The target was the Type I restriction enzyme R protein N-terminal domain-containing protein from Flavobacteriales.

Target sequence: MIKLNFPDFKFNIKNKDNKPHIFDILRKKLILLTPEEWVRQHVINFLISSNIPKNHIAVEKKIIINKMTKRFDLVVHNRNGNILLLVECKAPNVKIDQKVFDQTSIYNQHLKSKYLMITNGLNHFYFKVDDKAKTYNFVKNFPLK

Starting minibinder sequence: MSEEERAGEEARRRAEIEAQRLMLGAQITFILREKGRSEEEVRALRARARELFKPVRTFEEAQAVFREVLAIARA

All structures and binding effects described here were computed, and only experiments could confirm them.

## Step 1: Gly25

Changing Gly25 to Tyr in the binder's first helix left the modelled interface about as good as before. Glycine had only grazed target Gln98 and Asp102, and the much larger tyrosine still only grazed Gln98. Contacts elsewhere were both gained and lost, and the starting sequence remained the working design.

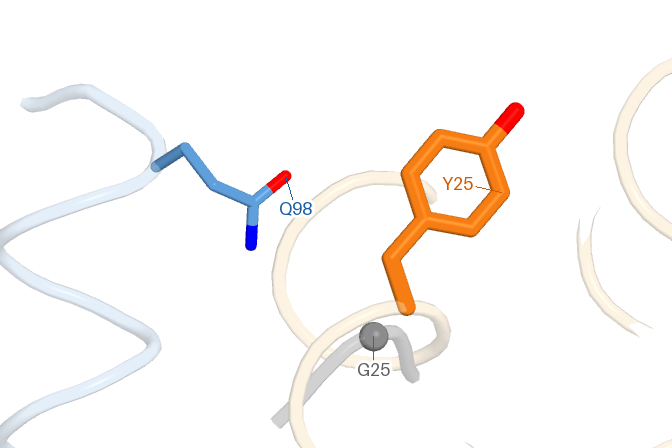
Gly25 to Tyr beside target Gln98, with the old residue in gray, the new in orange and the target's in blue. These views use one predicted model apiece and draw its polar contacts as dashes; only those that persist from model to model count as bonds in the text.

## Step 2: Gln20

Gln20 to Lys, also in helix 1, was expected to reduce affinity sharply and was discarded. Glutamine had rested against target Phe138, which lysine hardly reached, and binder Gln27 lost its hydrogen bond to target Thr135. A charged side chain that covered this aromatic ring poorly may have been the problem.

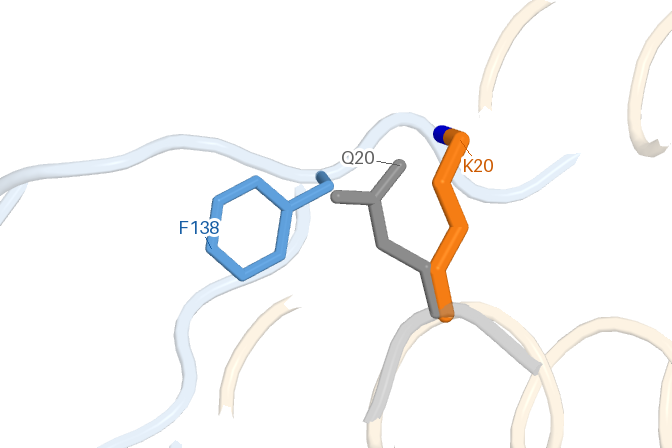
Gln20 to Lys beside target Phe138.

## Step 3: Leu70

In helix 3, Leu70 to Phe made no appreciable difference to predicted affinity. The larger ring lay against target Lys134 and Thr135, where leucine had only brushed Thr135. The extra contact brought no evident benefit, and leucine stayed.

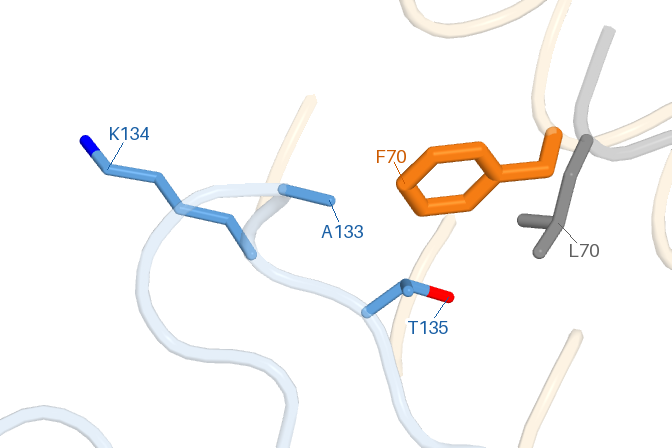
Leu70 to Phe near target Ala133, Lys134 and Thr135.

## Step 4: Ala15

The modelled interface held steady with Ala15 to Ser in helix 1. Both small side chains sat against target Phe125, suggesting that there was room for a hydroxyl but little use for one. The substitution was not kept.

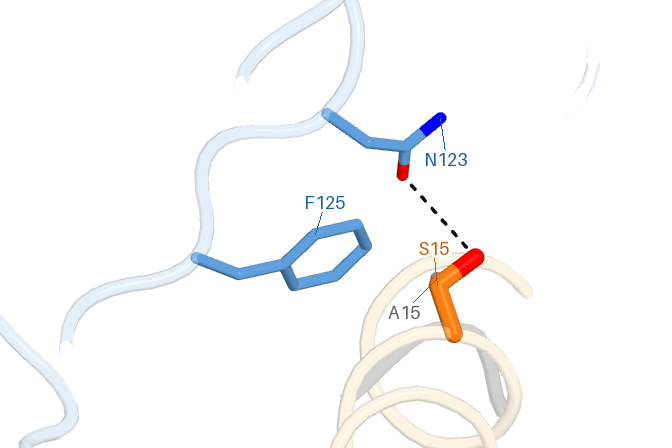
Ala15 to Ser near target Asn123 and Phe125.

## Step 5: Met23 and Phe30

With Met23 to Arg and Phe30 to Ile together in helix 1, the modelled interface deteriorated severely, and both were rejected. Methionine had nestled among target Phe101, Phe127 and Tyr136, while binder Phe30 had met target Gln109. The new design could not be placed reliably on the target. Forcing a charge into an aromatic cluster was a plausible cause, although neither substitution was tested alone.

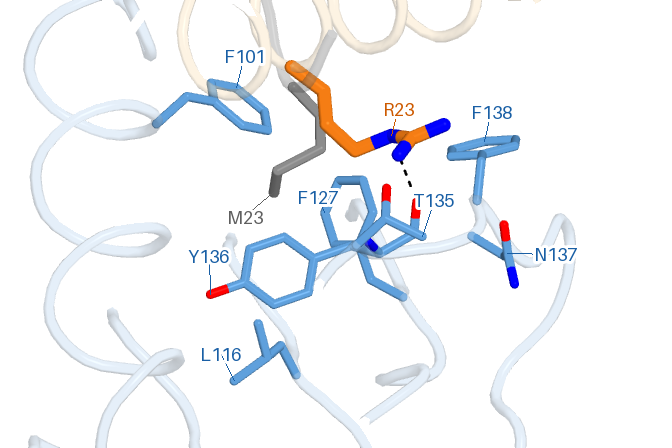
Met23 to Arg, with target residues including Phe101, Phe127 and Tyr136.

## Step 6: Leu70 and Arg74

Pairing Leu70 to Lys with Arg74 to Ile in helix 3 left expected affinity essentially unchanged. Unlike leucine, lysine hydrogen-bonded to target Thr135, Asn137 and the backbone of Tyr136. Isoleucine gave up arginine's bond to the backbone of target Ala133, and binder Gln27 lost its bond to Thr135. Gains and losses may have cancelled, and neither substitution was retained.

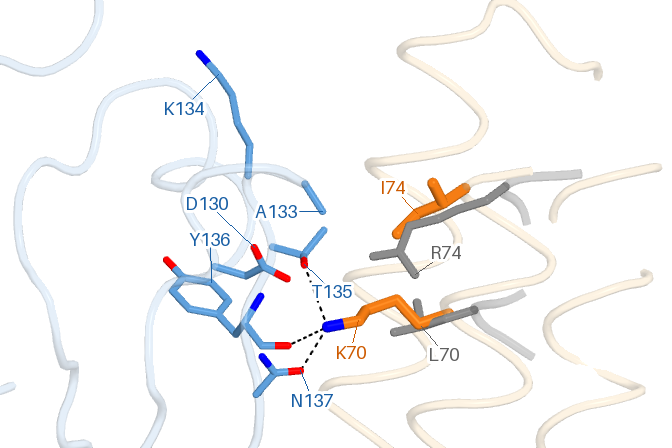
Leu70 to Lys and Arg74 to Ile along the target segment from Ala133 to Asn137.

## Step 7: Gln20

Gln20 to Tyr had little effect on predicted affinity and was set aside. Tyrosine preserved the packing against target Phe138, though binder Gln27 lost its hydrogen bonds to target Thr135 and the Tyr136 backbone. Compared with lysine in step 2, this suggested that position 20 suited uncharged side chains that stayed against the ring.

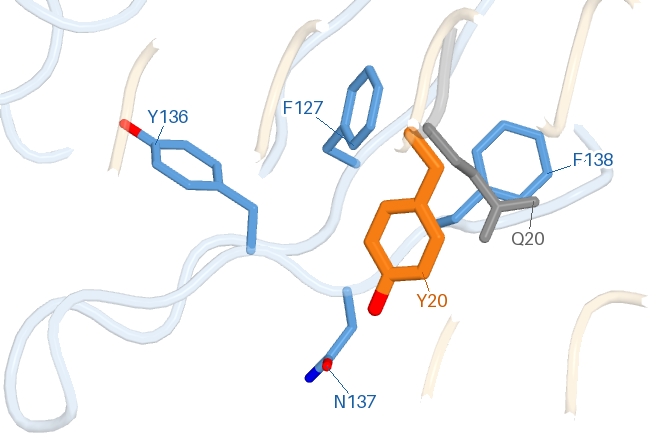
Gln20 to Tyr near target Phe127, Tyr136, Asn137 and Phe138.

## Step 8: Arg6

Reversing a charge early in helix 1, Arg6 to Glu, neither improved nor worsened the modelled interface. Neither residue made lasting contact with the target, which probably explained the indifference. The working design kept arginine.

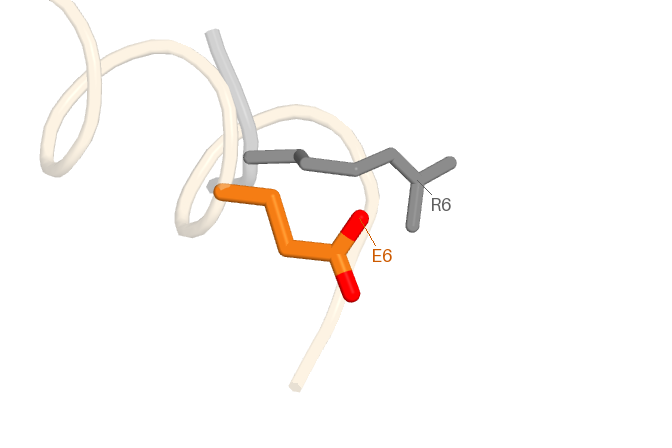
Arg6 to Glu, with no target residue near enough to be drawn.

## Step 9: Phe30

The modelled interface improved with Phe30 to Val, which entered the working design. Phenylalanine had leaned on target Gln109, whereas the compact valine met both Gln109 and Ser105. Binder Gln27 also switched its hydrogen bonding from target Thr135 and the Tyr136 backbone to Ser105. A smaller side chain may have let helix 1 settle more comfortably against this polar stretch of target helix.

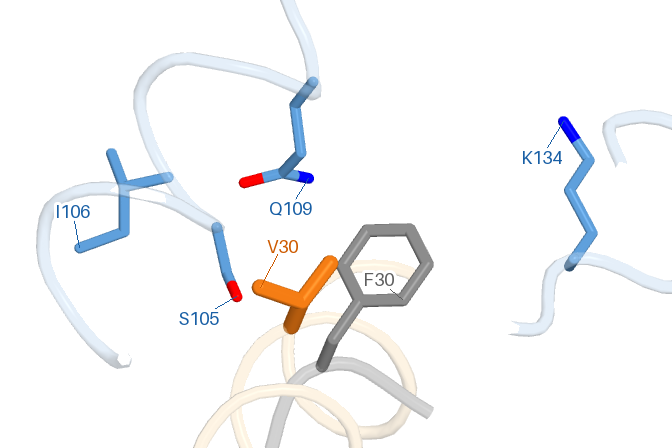
Phe30 to Val near target Ser105, Ile106, Gln109 and Lys134.

## Step 10: Ala26 and Leu70

Ala26 to Tyr in helix 1, combined with Leu70 to Val in helix 3, was expected to reduce affinity greatly. Alanine had fitted against target Phe101 and Asp102. Tyrosine instead reached target Ser105 and Tyr136 and hydrogen-bonded to Gln109, while binder Val30 lost Gln109 and binder Gln27 lost its bond to Ser105. Val70 lacked leucine's contact with target Thr135. Crowding by tyrosine was plausible but could not be separated from the loss at position 70, and both were dropped.

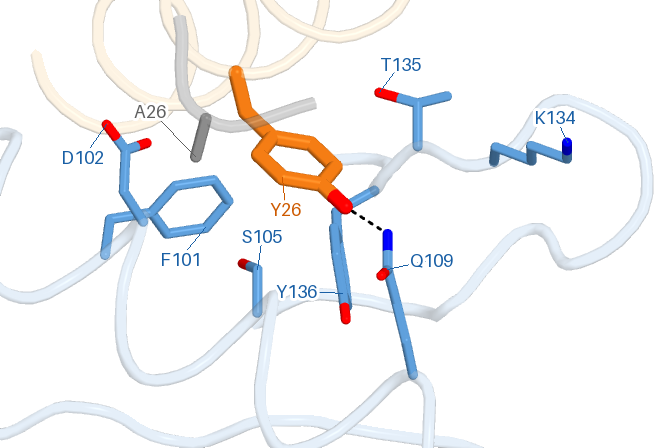
Ala26 to Tyr, with target residues including Phe101, Asp102, Ser105, Gln109 and Tyr136.

## Step 11: Arg21

Predicted affinity hardly moved with Arg21 to Met in helix 1, so arginine stayed. Both residues only skimmed target Gln98. Binder Gln27 lost its bond to target Ser105, and binder Arg74 its contacts with target Lys134, at no apparent cost.

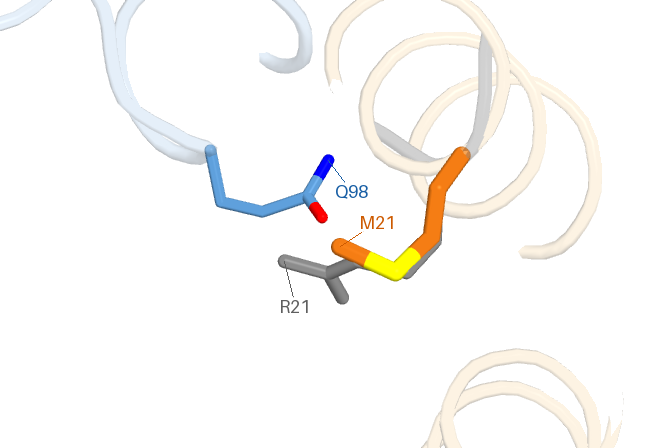
Arg21 to Met beside target Gln98.

## Step 12: Ala19

Ala19 to Met in helix 1 gave a modelled interface on a par with the working design and was not adopted. Alanine had touched target Phe125 and Phe138; methionine kept Phe125 but exchanged Phe138 for target Ile96 and Phe101. Helix 3 meanwhile lost contacts with target Lys134 and Thr135, perhaps offsetting the longer hydrophobic reach.

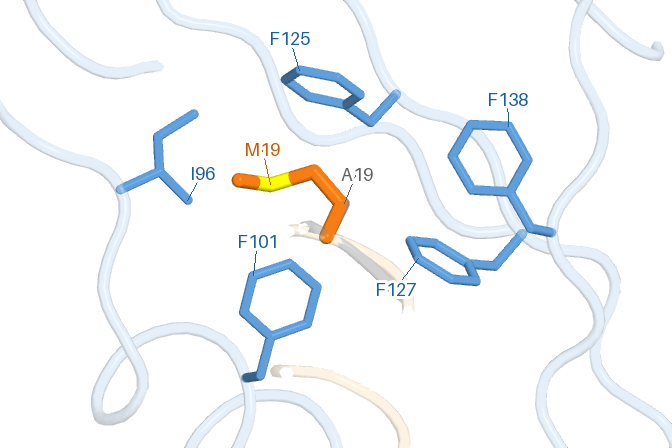
Ala19 to Met among target Ile96, Phe101, Phe125, Phe127 and Phe138.

## Step 13: Gln27

After Gln27 to Arg in helix 1, the modelled interface deteriorated, and glutamine was kept. Arginine still lay against target Tyr136 but lacked the hydrogen bond to target Ser105. Among other shifts, the salt bridge between binder Arg46 and target Asp102 disappeared. Since the Ser105 bond had been lost harmlessly in step 11, the broken salt bridge or the added charge seemed a likelier cause.

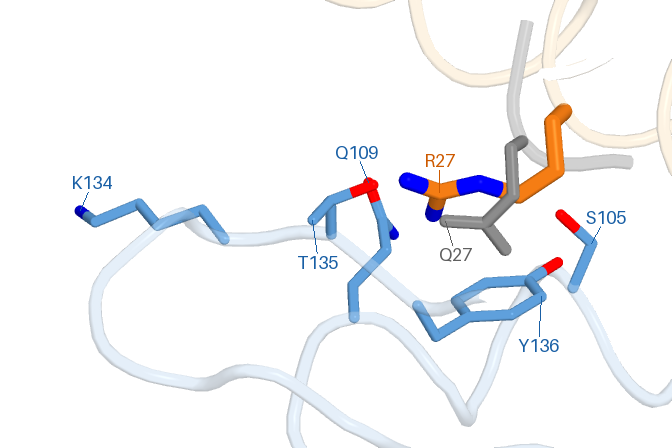
Gln27 to Arg, with target residues including Ser105, Lys134 and Tyr136.

## Step 14: Phe59

No real change in affinity was expected from Phe59 to Tyr in helix 3. The ring stayed against target Phe138 but lost contact with target Lys140. The added hydroxyl found no hydrogen-bond partner on the target, and phenylalanine remained.

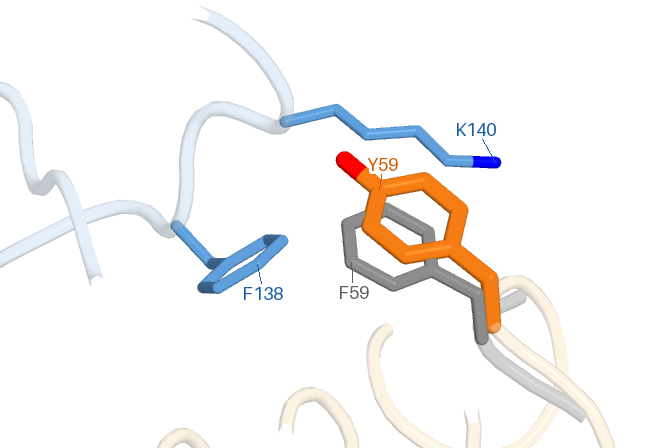
Phe59 to Tyr beside target Phe138 and Lys140.

## Step 15: Ala19

Ala19 to Val left the modelled interface about level and was not carried forward. Valine added target Phe101 and Phe127 to alanine's contacts with Phe125 and Phe138, while binder Gln27 and Arg74 lost hydrogen bonds. As with methionine, fuller contact with the aromatic patch brought no net gain.

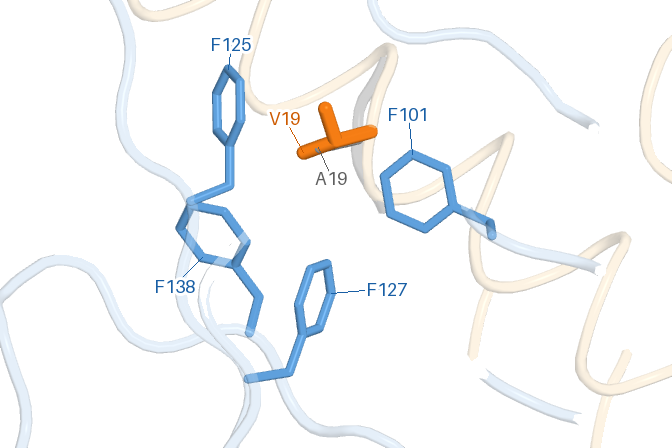
Ala19 to Val among target Phe101, Phe125, Phe127 and Phe138.

## Step 16: Ala15

Ala15 to Val was expected to reduce affinity and was rejected. Valine kept target Phe125 and also reached target Asn123, but helix 3 lost packing against target Lys134 and Thr135. Given that serine had been tolerated, the branched valine may have been too bulky here or less suited to the helix.

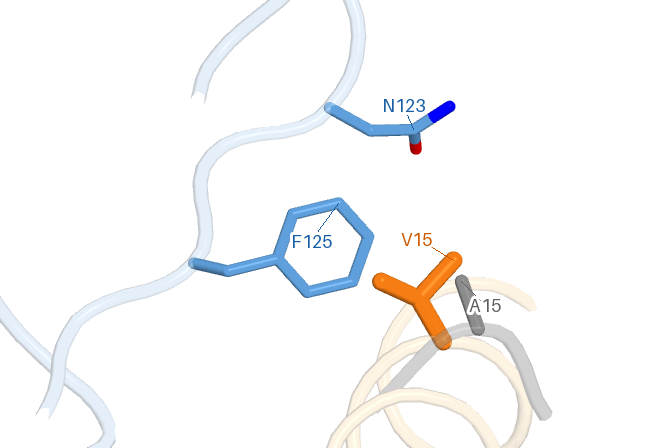
Ala15 to Val beside target Asn123 and Phe125.

## Step 17: Arg46

In helix 2, Arg46 to Phe made the modelled interface deteriorate, so arginine was retained. Phenylalanine maintained the contact with target Gln98 but could not replace the salt bridge to target Asp102. Together with step 13, this suggested that the charge pair mattered.

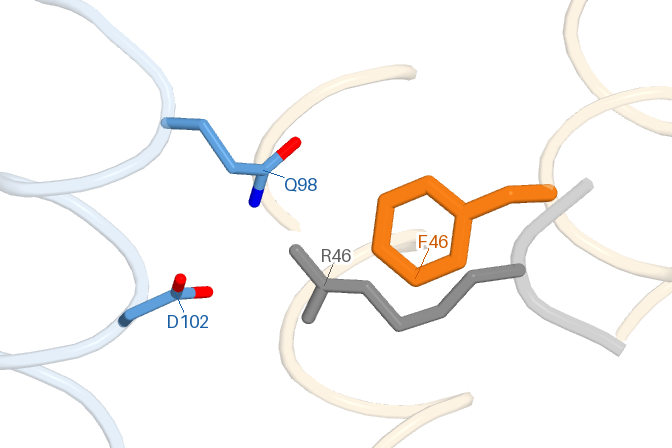
Arg46 to Phe beside target Gln98 and Asp102.

## Step 18: Leu22

Leu22 to Tyr in helix 1 was expected to enhance affinity and joined the working design. Like leucine, tyrosine lay against target Asp97, Gln98 and Phe101, with a backbone hydrogen bond to Gln98. Binder Ala19 gained contact with Phe101, while binder Leu70 lost target Thr135. The broader ring may have covered the same surface better, but the contacts did not clearly explain the gain.

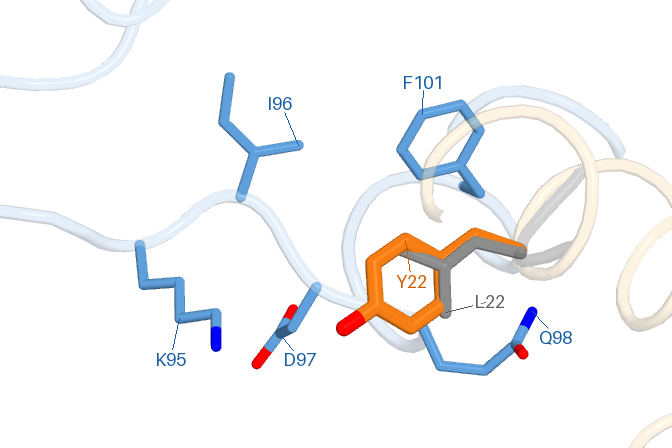
Leu22 to Tyr, with target residues including Asp97, Gln98 and Phe101.

## Step 19: Gly25 and Phe66

With Gly25 to Ile in helix 1 and Phe66 to Gln in helix 3, the modelled interface improved, and both were kept. Isoleucine settled against target Gln98, which glycine had scarcely reached. Glutamine replaced glancing contacts at target Thr135 and Tyr136 with a hydrogen bond to Asn137, and binder Glu16 gained a salt bridge to target Lys140. Added packing and better polar pairing could each have helped, but neither substitution was isolated.

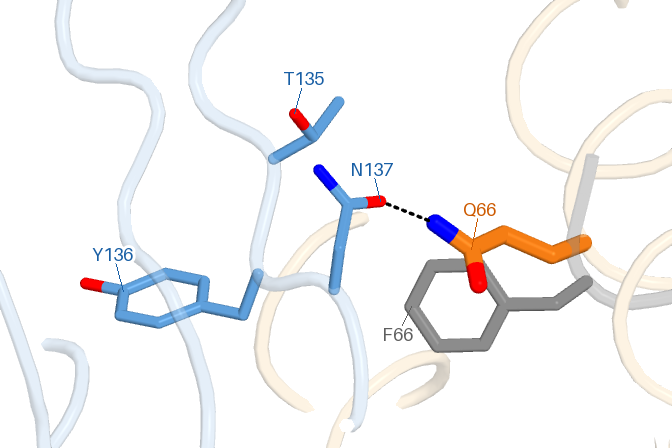
Phe66 to Gln near target Thr135, Tyr136 and Asn137.

## The final design

The best design carried Leu22 to Tyr, Gly25 to Ile, Phe30 to Val and Phe66 to Gln. Its interface was predicted with confidence and was greatly improved over the starting model.

Final sequence: MSEEERAGEEARRRAEIEAQRYMLIAQITVILREKGRSEEEVRALRARARELFKPVRTFEEAQAVQREVLAIARA

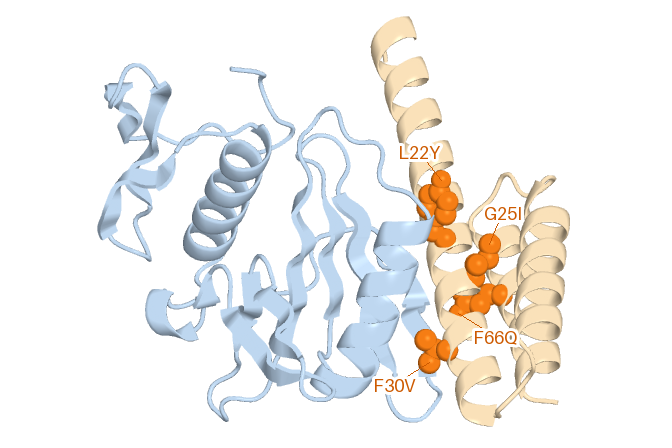
The final complex, with the target in pale blue, the binder in pale orange and the substituted side chains as orange spheres.

## What the target wanted from a binder

The predictions favored a helix laid across target Phe101, Phe125, Phe127, Tyr136 and Phe138. On the binder, that meant hydrophobic Met23 at the center, a small residue at 15, a nonpolar one at 19, an uncharged one at 20 and tyrosine at 22, supported by an aromatic ring at 59. Compact Val30 suited target Ser105 and Gln109.

Around this core, the models favored binder Arg46 paired with target Asp102, glutamine at 27, and Ile25 together with Gln66, which met target Gln98 and Asn137 respectively. They argued against positive charge at 20 or 27, valine at 15 and removing the charge at 46. Arginine at 23 and tyrosine at 26 also looked risky, though each was tried only in a pair. Extra contacts alone, as at 19 and 70, did not ensure better predicted affinity.